# Minibinder design against a Peptidase M15A C-terminal domain-containing protein

The target is a Peptidase M15A C-terminal domain-containing protein from Alphaproteobacteria.

Target sequence: MAWLRKEPDRAVAFDAFSRFLKQEGLDDVVPVWSLLWVDRHFASPTCPTEPFVLPPRNQWPKIVPTLRVIRDQVKPAIGPVQVVSGYRTAAFNACMGGARRSAHLQFGALDLMPRTPAQGEHEPYRSLCQMWRASPSNLKIGLGAYYDPTKKTSTRRQRFHIDTFGKRTWGFGYGTGTSFCLDAQSR

Starting binder: NEFDELDEIIDDLFDAVERAINERMTDGGIDRKIVDKFMEIALEVIEILNRLEFEVRRRRREQ

Backbone model:
């Protein structure tokens, strides 16, 4: 990746991060480079940031439980996924109006989408909600199920959030009441 | 309304570019110079989409 080659320290740090994940058995859950992807809005006219950021080394352990959940819970429920947002710096998160205690700030969260668009009514959210409901509480799965019924193509986006900061769910507008998991159709 | 439709089109374009990046950056069999050029262009496309989204939101506020 050209971004890694722009500075010598990036390649060394990325190699160390890759080895850390390999030692944890988690280097093949999603592509390792994709964990560095910040957000599609990196070139926002009002909130610019880098497209890729390697989290500080002291944050690397925070993604381990989340990657295990993706491997053991999310992928079995909905198939292959890709990262659409990972680690966020405090400056970028604040500029975008994100929660001060967002799990993305601690490298504990990933926003994801299915690698190929999910088929079926309300998928992938129906399957994610079934997975989340059935999950052991000690996995502490936080599920953002962003199905917005007011948008005609909401099901095409299929973006969702996974963290391990507590068993909870929310939807569009970040409220529990908008989580698809509270809808009867999620069963 | 027209702004909601534009928002959906822009989101679809973002999704398409991000899917393309994920596919190309994980394919180990492609020439590195081609992959590097692809990433450069893909990031430029995302920059354009960011400006388009900003302009659509600005025009929505002016209604």
């Amino acid at each position: 990746m050209a971004w890694l080659r722009k500075e010598p320290d990036r390649a060394v740090a990325f190699d160390a991060f890759s080895r850390f994940l390999k030692q944890e058995g988690l280097d093949d859950v999603v592509p390792v480079w994709s964990l560095l992807w910040v957000d599609r809005h990196f070139a926002s006219p009002t909130c610019p940031t880098e497209p890729f950021v390697l989290p500080p080394r002291n944050q690397w352990p925070k993604i381990v439980p989340t990657l295990r959940v993706i491997r053991d819970q999310v992928k079995p429920a909905i198939g292959p996924v890709q990262v659409v947002s990972g680690y966020r710096t405090a400056a970028f998160n604040a500029c975008m109006g994100g929660a001060r205690r967002s799990a993305h700030l601690q490298f504990g969260a990933l926003d994801l989408m299915p690698r190929t668009p999910a088929q079926g009514e309300h998928e992938p959210y129906r399957s994610l909600c079934q997975m989340w409901r059935a999950s052991p509480s000690n996995l502490k799965i936080g599920l953002g199920a962003y199905y917005d019924p007011t948008k005609k193509t909401s099901t095409r986006r299929q973006r969702f959030h996974i963290d391990t900061f507590g068993k909870r769910t929310w939807g569009f507008g970040y409220g529990t009441g908008t989580s698809f998991c509270l809808d009867a159709q999620s069963r | 309304n027209e702004f909601d439709e534009l928002d959906e089109i822009i989101d679809d374009l973002f999704d398409a570019v991000e899917r393309a990046i994920n596919e190309r950056m994980t394919d180990g069999g492609i020439d590195r110079k081609i992959v590097d050029k692809f990433m450069e262009i893909a990031l430029e496309v995302i920059e354009i989409l960011n400006r388009l989204e900003f302009e659509v939101r600005r025009r929505r506020r002016e209604q």

All structures and binding outcomes here come from computational prediction rather than measurement.

## The surface around target R40 and H41

The first step, E18->V/N50->Q/E53->P, is predicted to impair binding severely. In the starting design, our baseline, binder E18 forms a salt bridge with target R40 and hydrogen-bonds to W37 and Q82. Binder N50 bonds to the backbone of target R40 and S44, and binder E53 to target H41. Valine has no polar side chain and proline tends to disrupt helices, but the variant cannot be placed reliably, so the cause stays open.

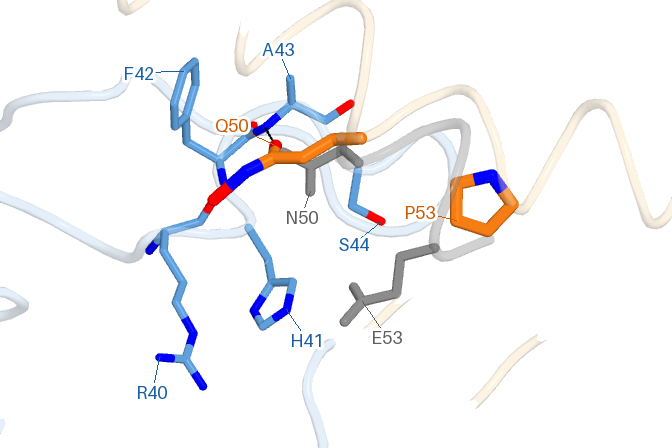
N50->Q/E53->P near target R40 to S44, with old side chains gray, new ones orange and target residues blue. In every panel, a dashed line is a polar contact in that particular model; the description keeps to bonds found in a majority of the models.

D11->Y/E18->M/I46->A is also predicted to impair binding severely. It removes the carboxylates of binder D11 and E18, both paired with target R40, and shrinks I46, which rests against target W37 and F42. These are plausible costs, though again no dependable arrangement emerges.

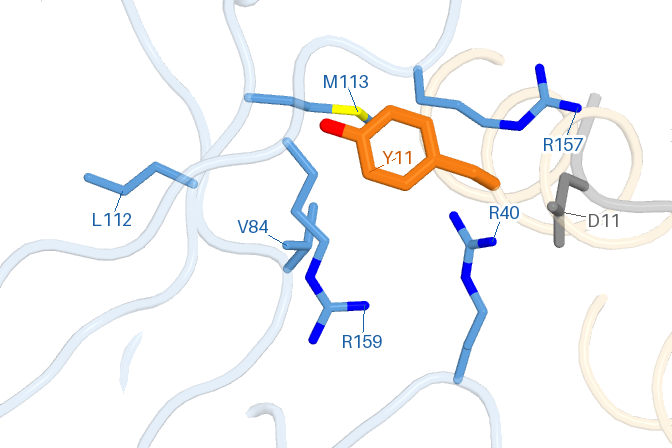
D11->Y laid onto the baseline pose, near target R40, M113 and R157.

## Contacts with target R5 and the R156 region

With D15->E/R32->Y/D36->G, binding is predicted to be impaired. Binder D15 had a salt bridge to target R40, whereas the longer glutamate only grazes R115. Glycine gives up binder D36's salt bridge to target R5. The binder shifts, and its D11 loses target R40 too. Binder Y32 finds target L4, A11 and D15, apparently without making up the difference.

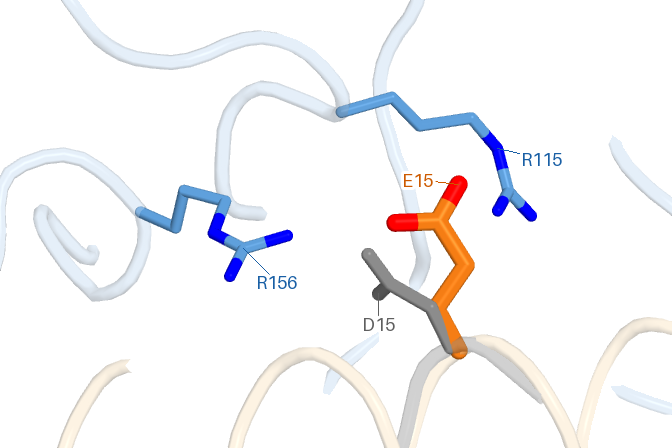
D15->E near target R115 and R156, with the old binder laid onto the new pose.

Next, E8->F/D12->P is predicted to impair binding. Binder E8's hydrogen bond to target T153 disappears, and phenylalanine finds no lasting partner. Proline trades binder D12's salt bridge to target R156 for a faint brush with R157, and may also strain the first helix.

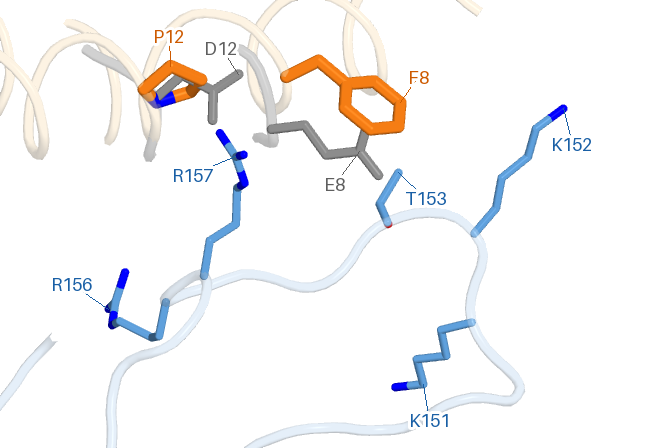
E8->F/D12->P near target K152, T153, R156 and R157.

The pair D15->E/R19->A is likewise predicted to impair binding. Binder E15 lies against target R156 instead of pairing with R40. Binder R19 had stretched along target M113 and P117 and bonded to the backbone of P114 and R115, all beyond alanine's reach. Either loss could be responsible.

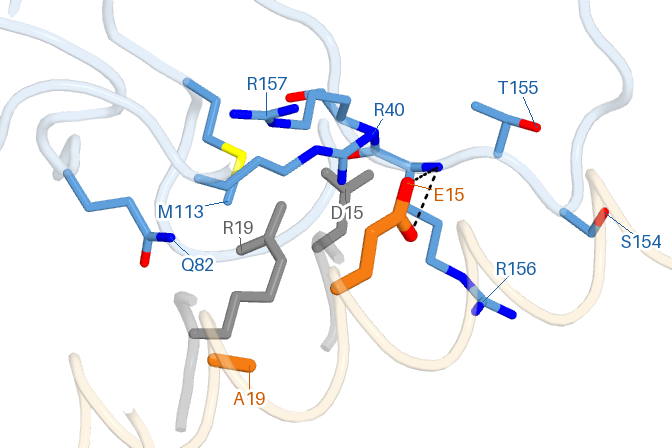
D15->E/R19->A near target R40, M113 and R156.

## The middle of the first helix and its partners

E18->T/E47->F is predicted to impair binding heavily. Short, neutral T18 on the binder makes only glancing contact with target R40, Q82 and V84. Binder F47 keeps the glutamate's contact with target A43 but loses F42. The missing salt bridge at position 18 is a likely contributor.

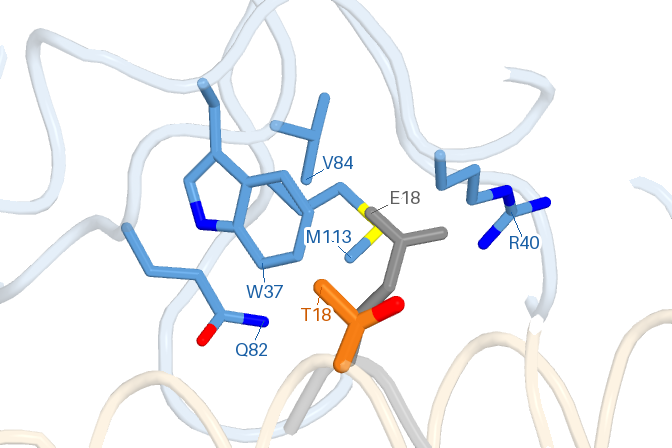
E18->T among target W37, R40, Q82 and V84.

For E18->Y/R19->Y/L43->V, the prediction is again badly impaired binding. Binder Y18 nestles against target W37, R40, V84 and M113 and makes hydrogen bonds, but offers no negative charge. Binder Y19 touches R115 without arginine's backbone bonds, and V43 keeps target F42 while losing W37 and P51. Binder D15's salt bridge to target R40 also goes. A snug fit at one position evidently does not offset the rest.

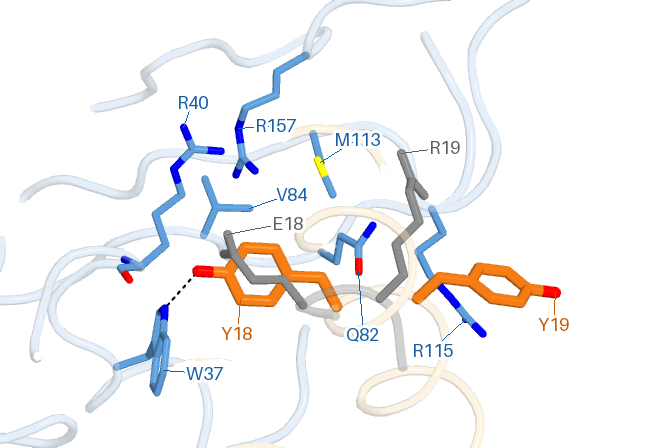
E18->Y/R19->Y near target W37, R40, M113 and R115.

D15->T/R32->E is predicted to improve binding. Binder R32 sat beside the like-charged target R5, and glutamate turns that probable repulsion into a salt bridge. Binder T15 exchanges its salt bridge with target R40 for a hydrogen bond and adds contact with M113 and R157, suggesting that position 15 need not be charged. Neither replacement is tested alone, and both enter the new baseline.

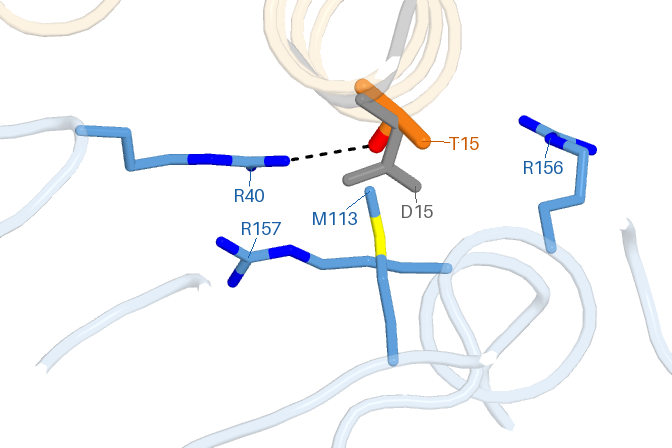
D15->T among target R40, M113, R156 and R157.

## Binder position 14 and the surrounding interface

F14->M/E40->D is predicted to impair binding sharply. Binder F14 leaned on target R40, but here the binder shifts and M14 meets W33 and W37. Binder position 40, previously without a stable partner, now engages target A2 and R5. Meanwhile, binder T15 leaves target M113 and R157, so the rearrangement may cost more than the new salt bridge supplies.

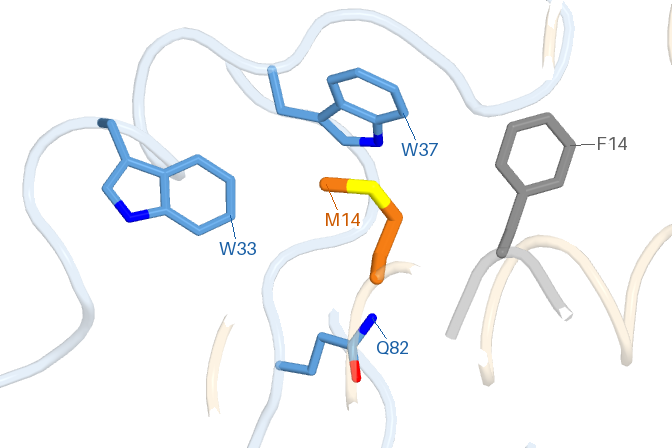
F14->M near target W33, W37 and Q82, with the old binder laid onto the new pose.

Severely impaired binding is also predicted for F14->W/N50->W. No trustworthy complex results. The bulky rings may crowd target R40 and the H41 to S44 loop, where binder N50's small amide had bonded to the backbone.

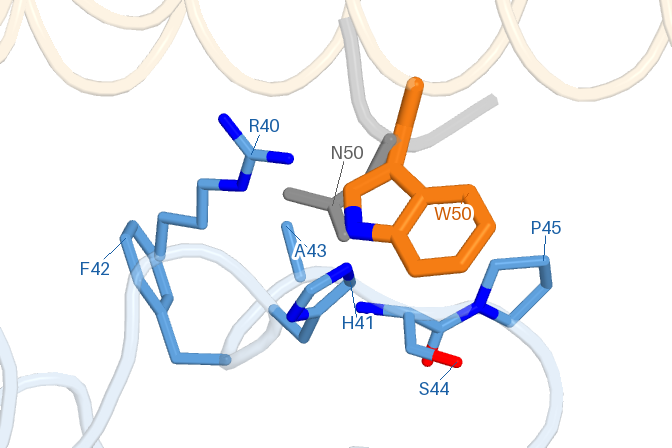
N50->W beside target R40 to P45.

F14->Y/F54->I is predicted to impair binding greatly. It adds a hydroxyl to the binder ring beside target R40 and removes the ring lying against target P45 and T46. With the variant's placement uncertain, contacts cannot explain the result.

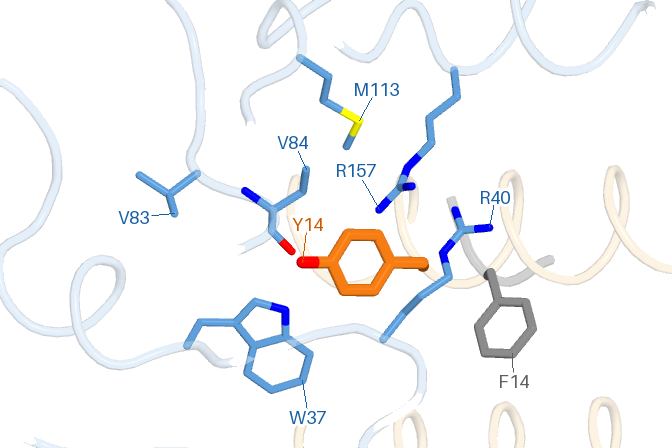
F14->Y laid onto the baseline pose, near target W37, R40 and V84.

The triple replacement F14->M/N22->V/M39->L is predicted to impair binding strongly. On the target, binder position 14 moves from R40 to W37, position 22 from Q82 to P31, and position 39 from F52 to M1. Salt bridges from binder D12 to target R156 and from binder E18 to target R157 disappear, which may matter more than the exchanged nonpolar contacts.

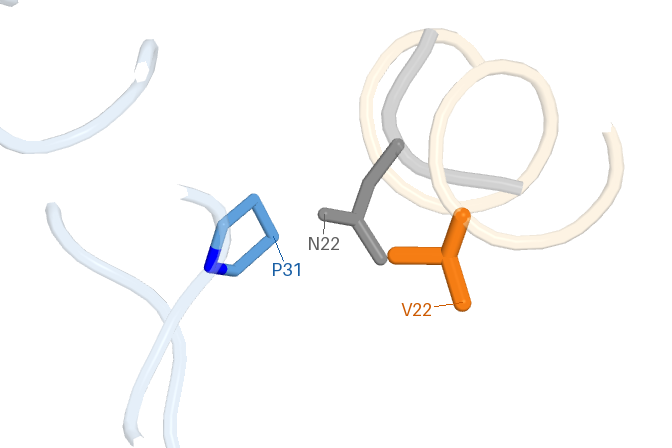
N22->V near target P31, with the old binder laid onto the new pose.

## Along the target's arginines and the H41 to T46 loop

D12->S/T15->L is predicted to impair binding drastically. Serine lacks the charge that paired binder D12 with target R156, and leucine lacks the hydroxyl with which binder T15 could bond to target R40. The variant has no reliable placement, so these explanations remain tentative.

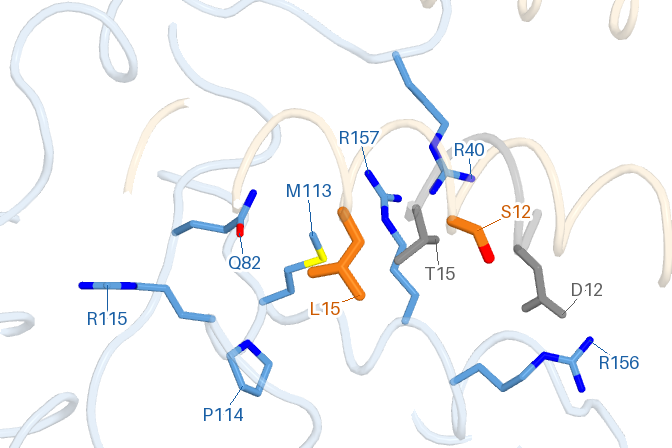
D12->S/T15->L laid onto the baseline pose, near target R40, R156 and R157.

With E18->R/E53->D, binding is predicted to be severely impaired. Binder E18 pairs with target R40 and R157 in this baseline, so arginine would probably be repelled. The shorter binder D53 might also fall short of target H41. No convincing complex is available to check either idea.

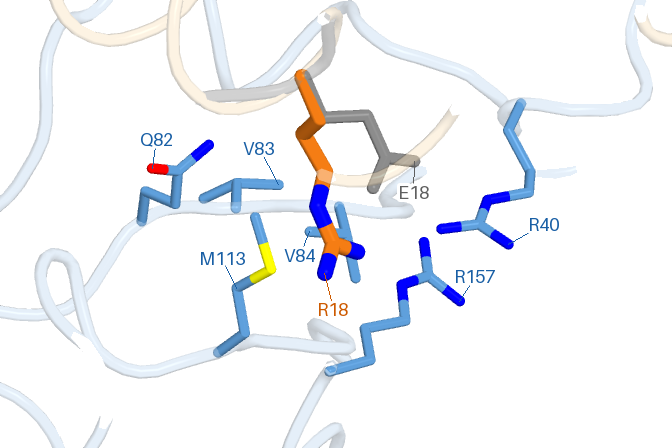
E18->R laid onto the baseline pose, near target R40, Q82 and R157.

F14->M/R24->V/F54->Y is predicted to improve binding, and all three replacements are kept. This time binder M14 stays against target R40, and Y54 preserves the ring contact with target P45 and T46. Binder position 24 has no consistent target contact before or after. Elsewhere, binder E23 gains a salt bridge to target R115 and N50 a backbone bond to A43, while binder M39 loses target F52. The replaced residues' own contacts do not explain the gain. Since F14->M also appears in two poorly ranked variants, its companions seem to matter.

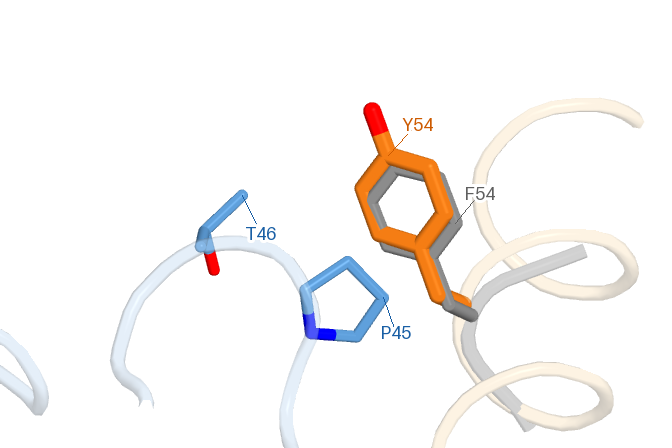
F54->Y against target P45 and T46.

## What this target wants from a binder

The best predicted design carries F14->M/D15->T/R24->V/R32->E/F54->Y.

Its sequence: NEFDELDEIIDDLMTAVERAINEVMTDGGIDEKIVDKFMEIALEVIEILNRLEYEVRRRRREQ

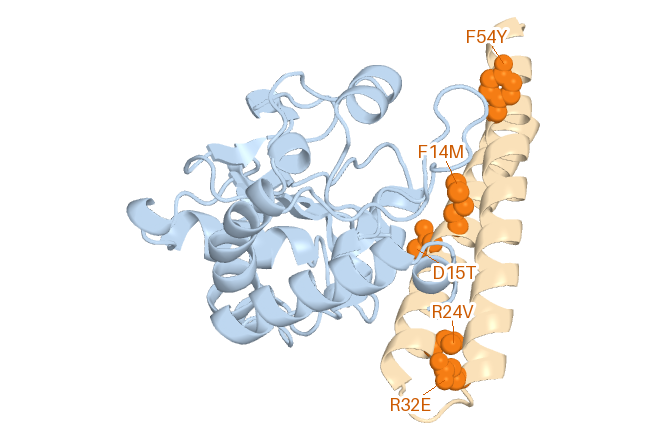
The whole final complex, with the target pale blue, the binder pale orange and side chains that differ from the start as orange spheres.

On the binder's first helix, the predictions favor acids facing the target's arginines: D11 for R40, D12 for R156, and E18 for R40 and R157. Every variant replacing E18 fares much worse, although each carries other replacements. They also favor a small polar threonine at binder position 15, a long R19 reaching the target backbone at P114 and R115, and methionine or phenylalanine at 14.

On the second helix, they favor hydrophobic binder L43 and I46 over target W37 and F42. Compact N50 and acidic E53 supply hydrogen bonds to the target's R40 to A43 stretch, and a ring at binder 54 covers target P45 and T46. Near target R5, binder D36 provides a salt bridge. Glutamate at 32 also accompanies a predicted gain, though its own salt bridge is not seen in the final model.

The predictions argue against positive charge facing the target's arginines, trading away the acids at binder positions 11, 12 and 18, prolines within the helices, and larger rings at 14 or a bulky one at 50. Because the replacements come in groups, each of these preferences is an inference.